Designing a minibinder against YhbY

The target is the ribosome assembly RNA-binding protein YhbY from Erysipelothrix sp.

Target sequence: MILNNQQKKFLKSLGHELRAVVMVGKDGVNPALILNLKQALNAHELVKVSMLNTSPITVNEAAIELASETKSEVVSKVGRVIVLYKQSEKKLIQLPK

Starting binder: SNFEDLDPDLFMKKVREYKPEVMEVAKYQDDYNVAKALARKVVAKMIKGGDEPVFKWLVIMVFDNGYPKAGNILKEVWDELMAQQ

The two are predicted to dock like this:
Amino acid sequence: MILNNQQKKFLKSLGHELRAVVMVGKDGVNPALILNLKQALNAHELVKVSMLNTSPITVNEAAIELASETKSEVVSKVGRVIVLYKQSEKKLIQLPK
Amino acid sequence: SNFEDLDPDLFMKKVREYKPEVMEVAKYQDDYNVAKALARKVVAKMIKGGDEPVFKWLVIMVFDNGYPKAGNILKEVWDELMAQQ
């Protein structure tokens, strides 16, 4: 799915209301984390991920890997926090045109 | 459709307006009677305001933040109040 700039800005604003419930820690990006993240994206479409101090990879590396592995879009990357979006078949989040 | 266009600034203003009361429901989610009373108050406001898309997002937000009982209570209350109209 291709998001336009207004849609990305809107999703970023929604992301401010979320807390990070997915963490990248000492094991970095790994299959269990990817499975957990896929399930969260399918259930909620917009998920906030936080990098723990123990992470062996940077926030930039994590954003690329997480988006690639989950086939999601990075809508925000600020400090150690990544917000990912993937529209589900239920289309839970209404996007602006 | 023109009537389905979402105004992002107005939408986010409404989200911020209702969020504190919705989070009170989340805070008390383990006390069903308290949570339901709080939910009835804020959900009634969202219904009166015609804010169903905002309500749906706030339910998603509540689940995504780890408050599933509150999310279910909010949905239950929405359905009850809509049935009374």
């Amino acid at each position: 799915m291709i998001l336009n700039n207004q849609q990305k800005k809107f999703l970023k604003s929604l992301g401010h209301e979320l807390r990070a419930v997915v963490m990248v820690g000492k094991d970095g990006v790994n299959p269990a984390l990817i499975l957990n993240l896929k399930q969260a994206l399918n259930a909620h479409e917009l998920v906030k991920v936080s990098m723990l101090n123990t992470s062996p990879i940077t926030v930039n590396e994590a954003a690329i890997e997480l988006a690639s592995e989950t086939k999601s879009e990075v809508v925000s990357k600020v400090g150690r926090v990544i917000v990912l979006y993937k529209q589900s078949e239920k289309k839970l989040i209404q996007l602006p045109k | 459709s023109n009537f389905e266009d979402l105004d992002p600034d107005l939408f986010m203003k409404k989200v911020r307006e209702y969020k504190p009361e919705v989070m009170e429901v989340a805070k008390y989610q383990d006390d069903y009677n308290v949570a339901k009373a709080l939910a009835r108050k804020v959900v009634a406001k969202m219904i009166k305001g015609g804010d169903e898309p905002v309500f749906k997002w706030l339910v998603i937000m509540v689940f995504d933040n780890g408050y599933p009982k509150a999310g279910n209570i909010l949905k239950e209350v929405w359905d009850e109040l809509m049935a009374q109209q």

Every structure and binding outcome here comes from computation rather than experiment.

1. Problem: Will the target be bound less tightly after R16I and K19R, in the binder's first helix?

Solution: Yes, far less tightly, by prediction. Originally, R16 grazes the target's E17 and K19 forms a salt bridge with it. The mutant has no reliable modelled pose, so neither mutation can be singled out. The starting binder remains the working design.

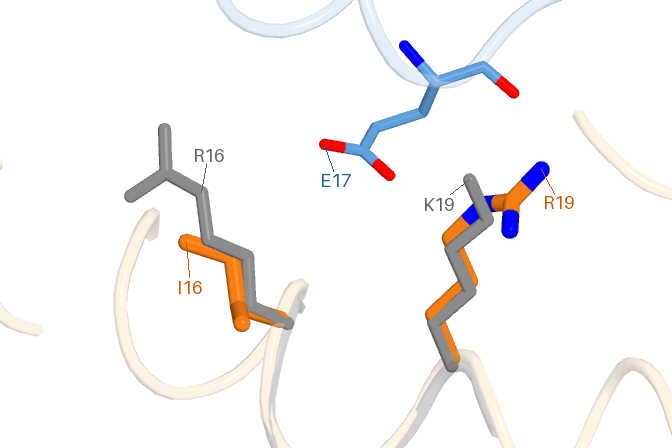
R16I and K19R laid onto the earlier pose near the target's E17, with old side chains gray, new ones orange and target residues blue. Dashes in these pictures mark polar contacts in a single prediction; a bond that most other predictions lack is treated as absent in the text.

2. Problem: Does D64V, in the third helix, make the binder stick better?

Solution: Yes, predicted binding improves greatly. D64 packs against the target's L18 and H44 and hydrogen-bonds to H44. Valine keeps the packing and trades that bond for a backbone hydrogen bond to the target's R19. A small hydrophobic group probably suits the space beside L18 better than a charge. Elsewhere, the binder's P8, P53 and I60 gain contacts, while E4, M12 and M61 lose some. D64V enters the working design.

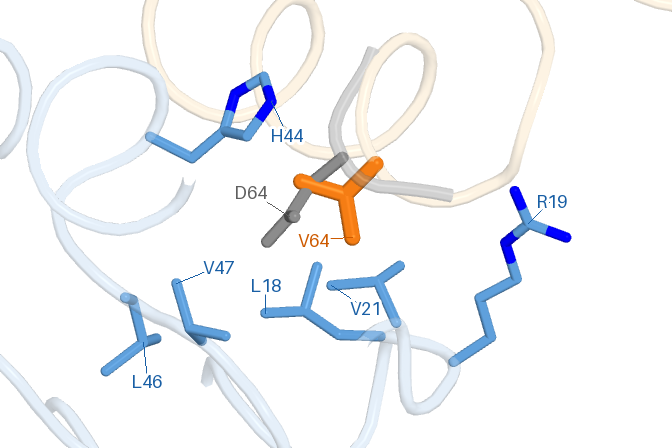
D64V with the target's L18, R19, V21, H44, L46 and V47.

3. Problem: What does V15Y, in the first helix, do to binding?

Solution: It enhances predicted binding. V15 has no lasting target contact in the working design, whereas tyrosine packs against the target's E17 and hydrogen-bonds to it. Its reach and hydroxyl group plausibly outweigh the loss of packing between the binder's M12 and the target's L14. V15Y is carried forward.

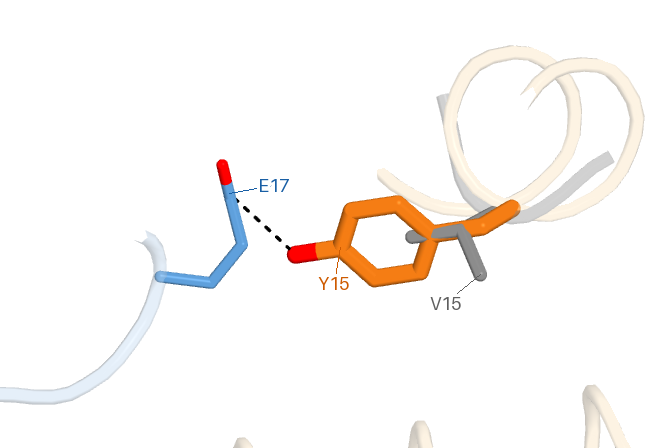
V15Y beside the target's E17.

4. Problem: Is V64F a help, a hindrance, or neither?

Solution: A major hindrance, as modelled. Valine rests against the target's L18 and H44, but phenylalanine yields no trustworthy pose. The ring may be too large for this site. V64 stays.

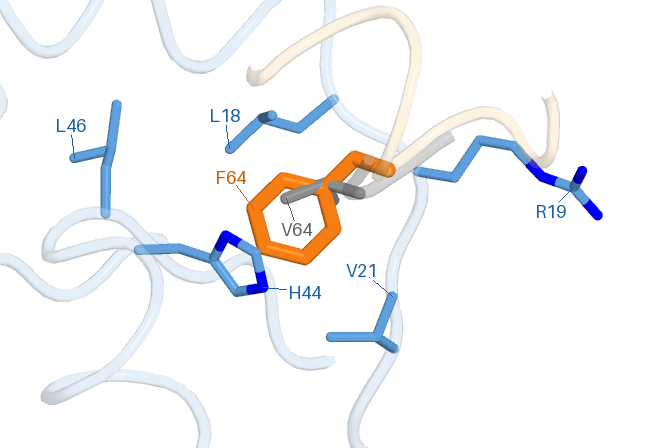
V64F with the target's L18, R19, V21, H44 and L46.

5. Problem: Will the target be bound less tightly after L6Q, in the binder's opening loop?

Solution: No, about equally tightly in the prediction. Leucine lies against the target's F10, Q94 and P96, while glutamine lies against L95 and P96. Leucine's contacts with F10 and Q94 therefore seem dispensable. The working design keeps L6.

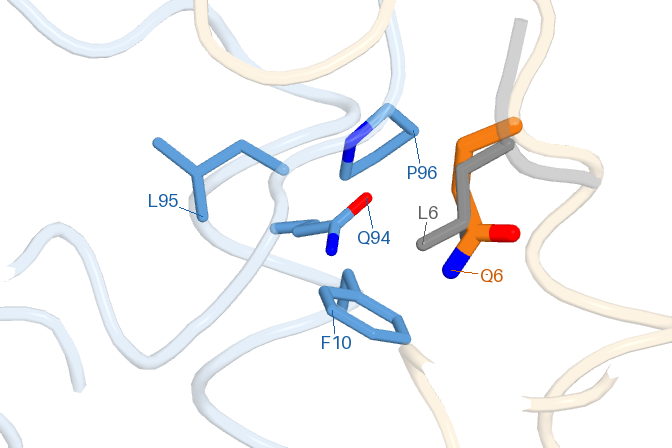
L6Q with the target's F10, Q94, L95 and P96.

6. Problem: Do L6F and N65L together make the binder stick better?

Solution: No, predicted binding becomes much worse. Phenylalanine keeps leucine's contacts and adds the target's L95. In the third helix, N65 hydrogen-bonds to the backbone of the target's E17 and R19. Leucine cannot do this with its side chain, and is left with packing and a backbone hydrogen bond to R19. That loss may be responsible, but the mutations are not separated. Neither is kept.

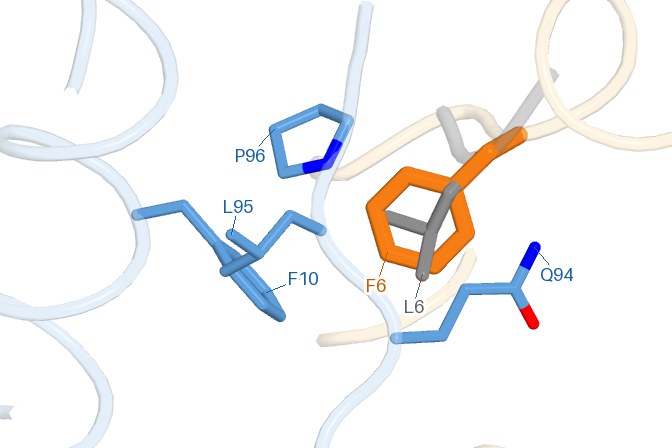
L6F with the target's F10, Q94, L95 and P96.

7. Problem: What does N65D do to binding?

Solution: It impairs predicted binding. The hydrogen bonds to the backbone of the target's E17 and R19 disappear, and aspartate only brushes R19. Although similar in shape to asparagine, it lacks the amide that can donate to backbone carbonyls, which likely explains the decline. A new contact from the binder's M61 to the target's E17 does not compensate. N65 stays.

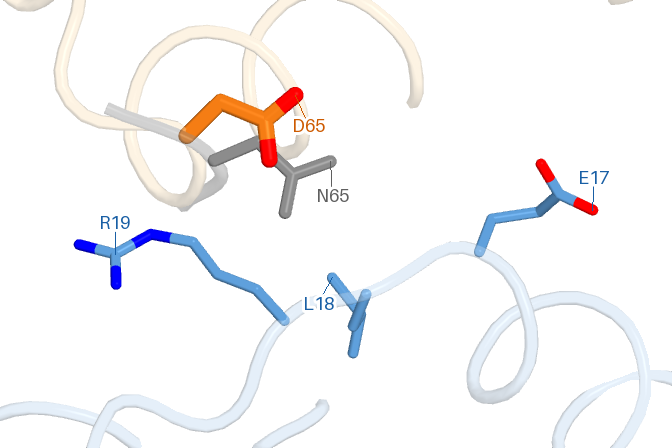
N65D with the target's E17, L18 and R19.

8. Problem: What is the verdict on P8W, in the first helix: help, hindrance, or neither?

Solution: A large predicted hindrance. Proline nestles against the target's Q6, F10 and P96, while the tryptophan mutant cannot be placed with confidence. Its double ring may crowd this patch. The working design is unchanged.

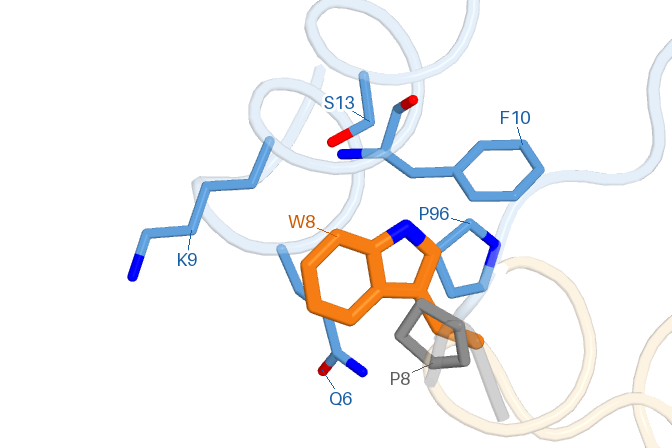
P8W with the target's Q6, K9, F10, S13 and P96.

9. Problem: Will the target be bound less tightly after L6M?

Solution: Yes, it is expected to be bound far less tightly. Leucine touches the target's F10, Q94 and P96, but no dependable pose emerges with methionine. The contacts do not explain why this mild mutation fares so poorly when glutamine is tolerated. L6 stays.

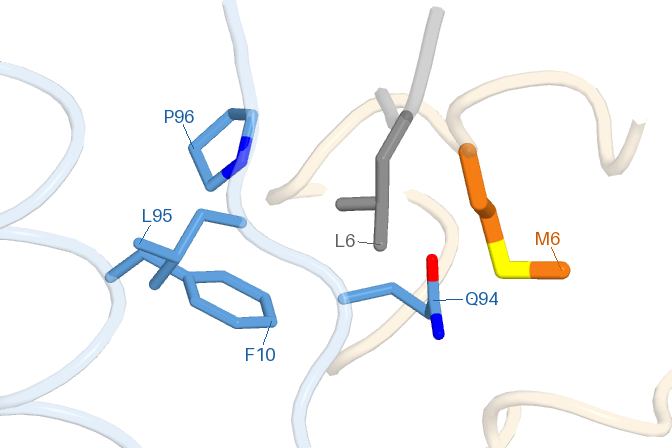
L6M with the target's F10, Q94, L95 and P96.

10. Problem: Does V64I make the binder stick better?

Solution: No, computed binding is much worse. Isoleucine retains valine's packing on the target's L18 and H44 and its backbone hydrogen bond to R19. The binder's I60 loses the target's I93, while its M12 gains the target's S13. These shifts hardly explain so large a drop, though together with V64F the result suggests little spare room. V64 is retained.

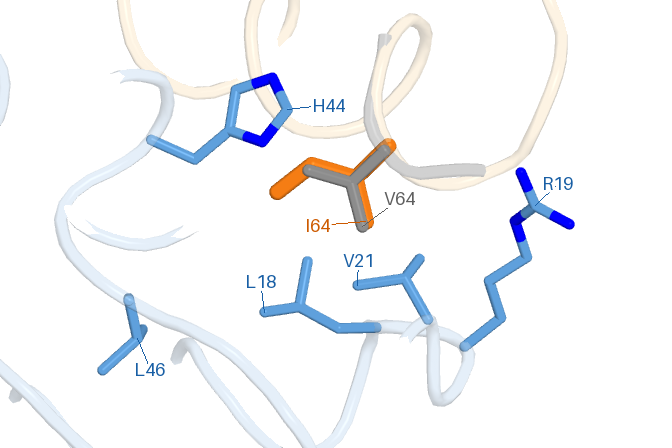
V64I with the target's L18, R19, V21, H44 and L46.

11. Problem: What do W57F and F63H, both in the third helix, do to binding?

Solution: They enhance predicted binding. Tryptophan packs against the target's L14, L18, L46 and I93. The smaller phenylalanine keeps L14 and L18, gives up the others and adds E17. Histidine at 63 settles against the target's H44, which F63 only skims, and the binder's M61 now meets the target's L18. The helix may sit more snugly, though neither mutation can take the credit alone. Both join the working design.

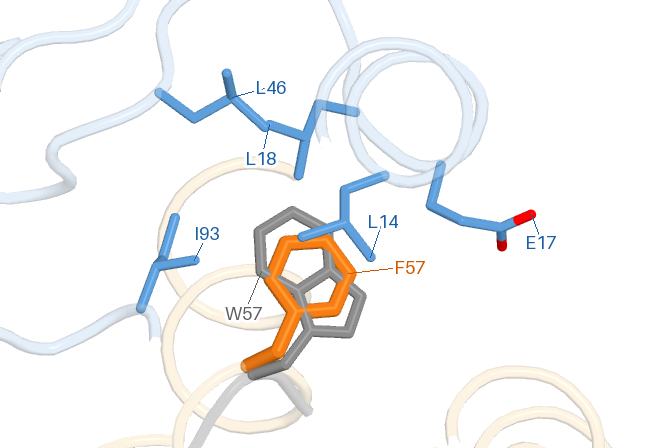
W57F with the target's L14, E17, L18, L46 and I93.

12. Problem: Would F3R, in the opening loop, be a help, a hindrance, or neither?

Solution: Neither, really, according to the prediction. Phenylalanine leans on the target's M1, L95 and K97, whereas arginine finds no stable partner. This packing against the ends of the target chain apparently contributes little. F3 remains.

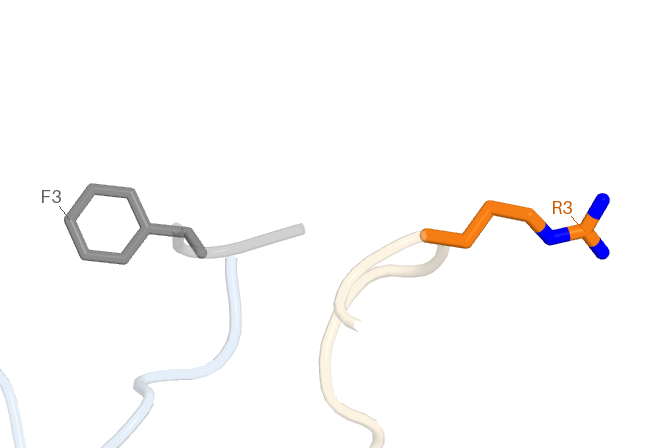
F3R, with the old binder laid onto the new pose and no target residue near enough to draw.

13. Problem: Will the target be bound less tightly after F57W and N65T?

Solution: Yes, much less tightly, as computed. Tryptophan regains the target's L46 and I93 but loses E17, and the binder's M61 parts from the target's L18. Threonine makes a backbone hydrogen bond to the target's R19 in place of asparagine's bonds to the backbone of E17 and R19. The decline fits the other mutants at 65, but tryptophan may share the blame. Neither mutation is adopted.

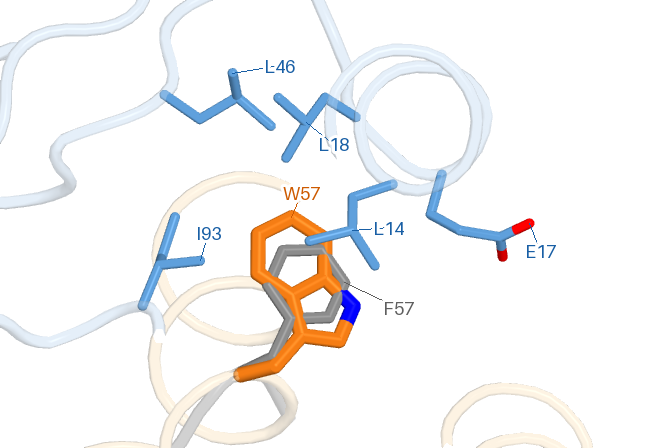
F57W with the target's L14, E17, L18, L46 and I93.

14. Problem: Does I60L, in the third helix, make the binder stick better?

Solution: No, predicted binding stays roughly where it is. Both side chains pack against the target's H44, L92 and I93. Leucine also reaches L18, but the binder's H63 loses the target's H44, so gain and loss may cancel. I60 stays.

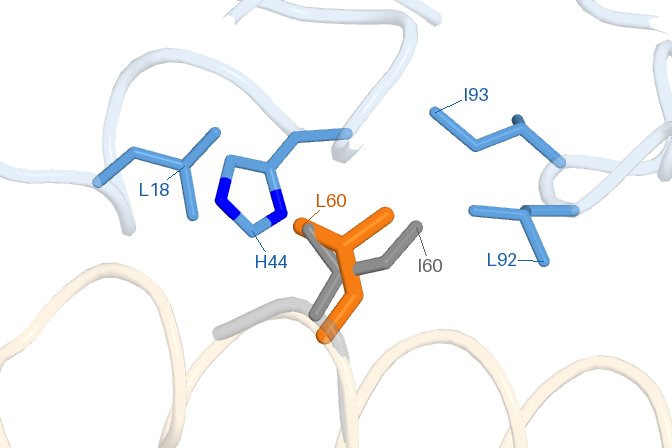
I60L with the target's L18, H44, L92 and I93.

15. Problem: What does P8H do to binding?

Solution: It leaves predicted binding essentially unchanged. Histidine keeps the target's F10, gives up Q6 and P96, and instead packs against K9 and hydrogen-bonds to S13. Smaller and more polar than tryptophan, it seems to find an equally useful fit. The working design keeps P8.

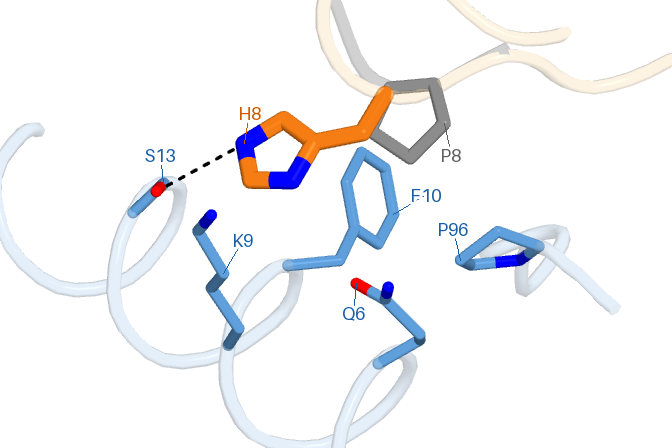
P8H with the target's Q6, K9, F10, S13 and P96.

16. Problem: Is K19H a help, a hindrance, or neither?

Solution: Neither, as modelled. Lysine's salt bridge to the target's E17 is lost, and histidine makes no persistent contact. The bridge seems to add little, perhaps because the binder's Y15 already engages that glutamate. K19 remains.

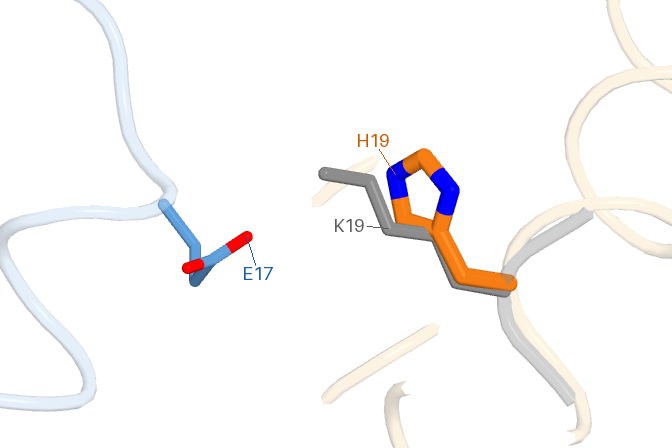
K19H near the target's E17.

17. Problem: Will the target be bound less tightly after M12V, in the first helix?

Solution: No, predicted binding is about the same. Methionine only just reaches the target's S13 and L14, and the shorter valine has no regular contact, so there is probably little to lose. M12 stays.

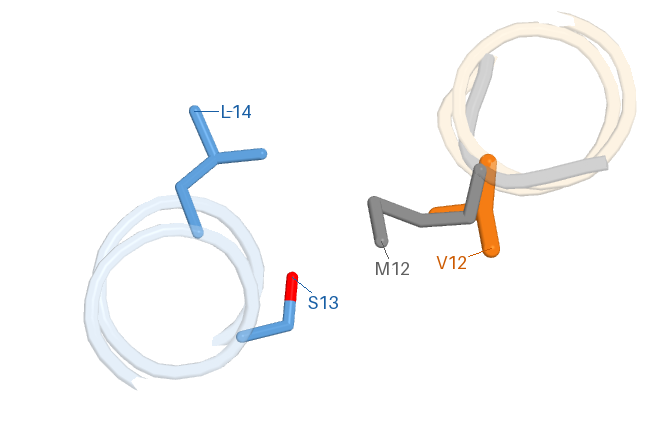
M12V with the target's S13 and L14.

The best design overall is mutant 11, carrying V15Y, W57F, F63H and D64V. It has a confidently modelled interface and is predicted to bind far better than the starting binder.

Final binder: SNFEDLDPDLFMKKYREYKPEVMEVAKYQDDYNVAKALARKVVAKMIKGGDEPVFKFLVIMVHVNGYPKAGNILKEVWDELMAQQ

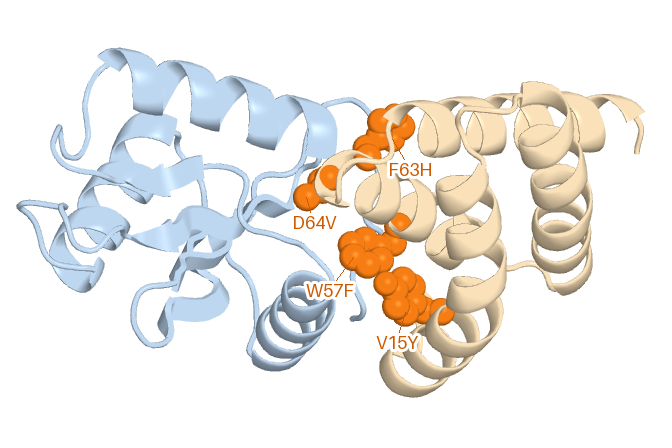
The final complex, with the target pale blue, the binder pale orange and side chains that differ from the start as orange spheres.

What does this target want from a binder? The predictions favor a close fit of the third helix against the target's L14, L18, H44, L92 and I93. In the binder, that means a compact valine at 64, isoleucine or leucine at 60, and F57 with H63, supported as a pair. They also favor asparagine at 65 to hydrogen-bond to the target's backbone, and tyrosine at 15 to reach the target's E17. The binder's F11 covers the target's F10 and L14 but is never varied.

Binder positions 3, 12 and 19 each accept a replacement with little predicted effect, as do 6 (glutamine) and 8 (histidine). The predictions argue against aspartate or anything larger than valine at 64, giving up the amide at 65, tryptophan at 8, methionine at 6, and R16I combined with K19R.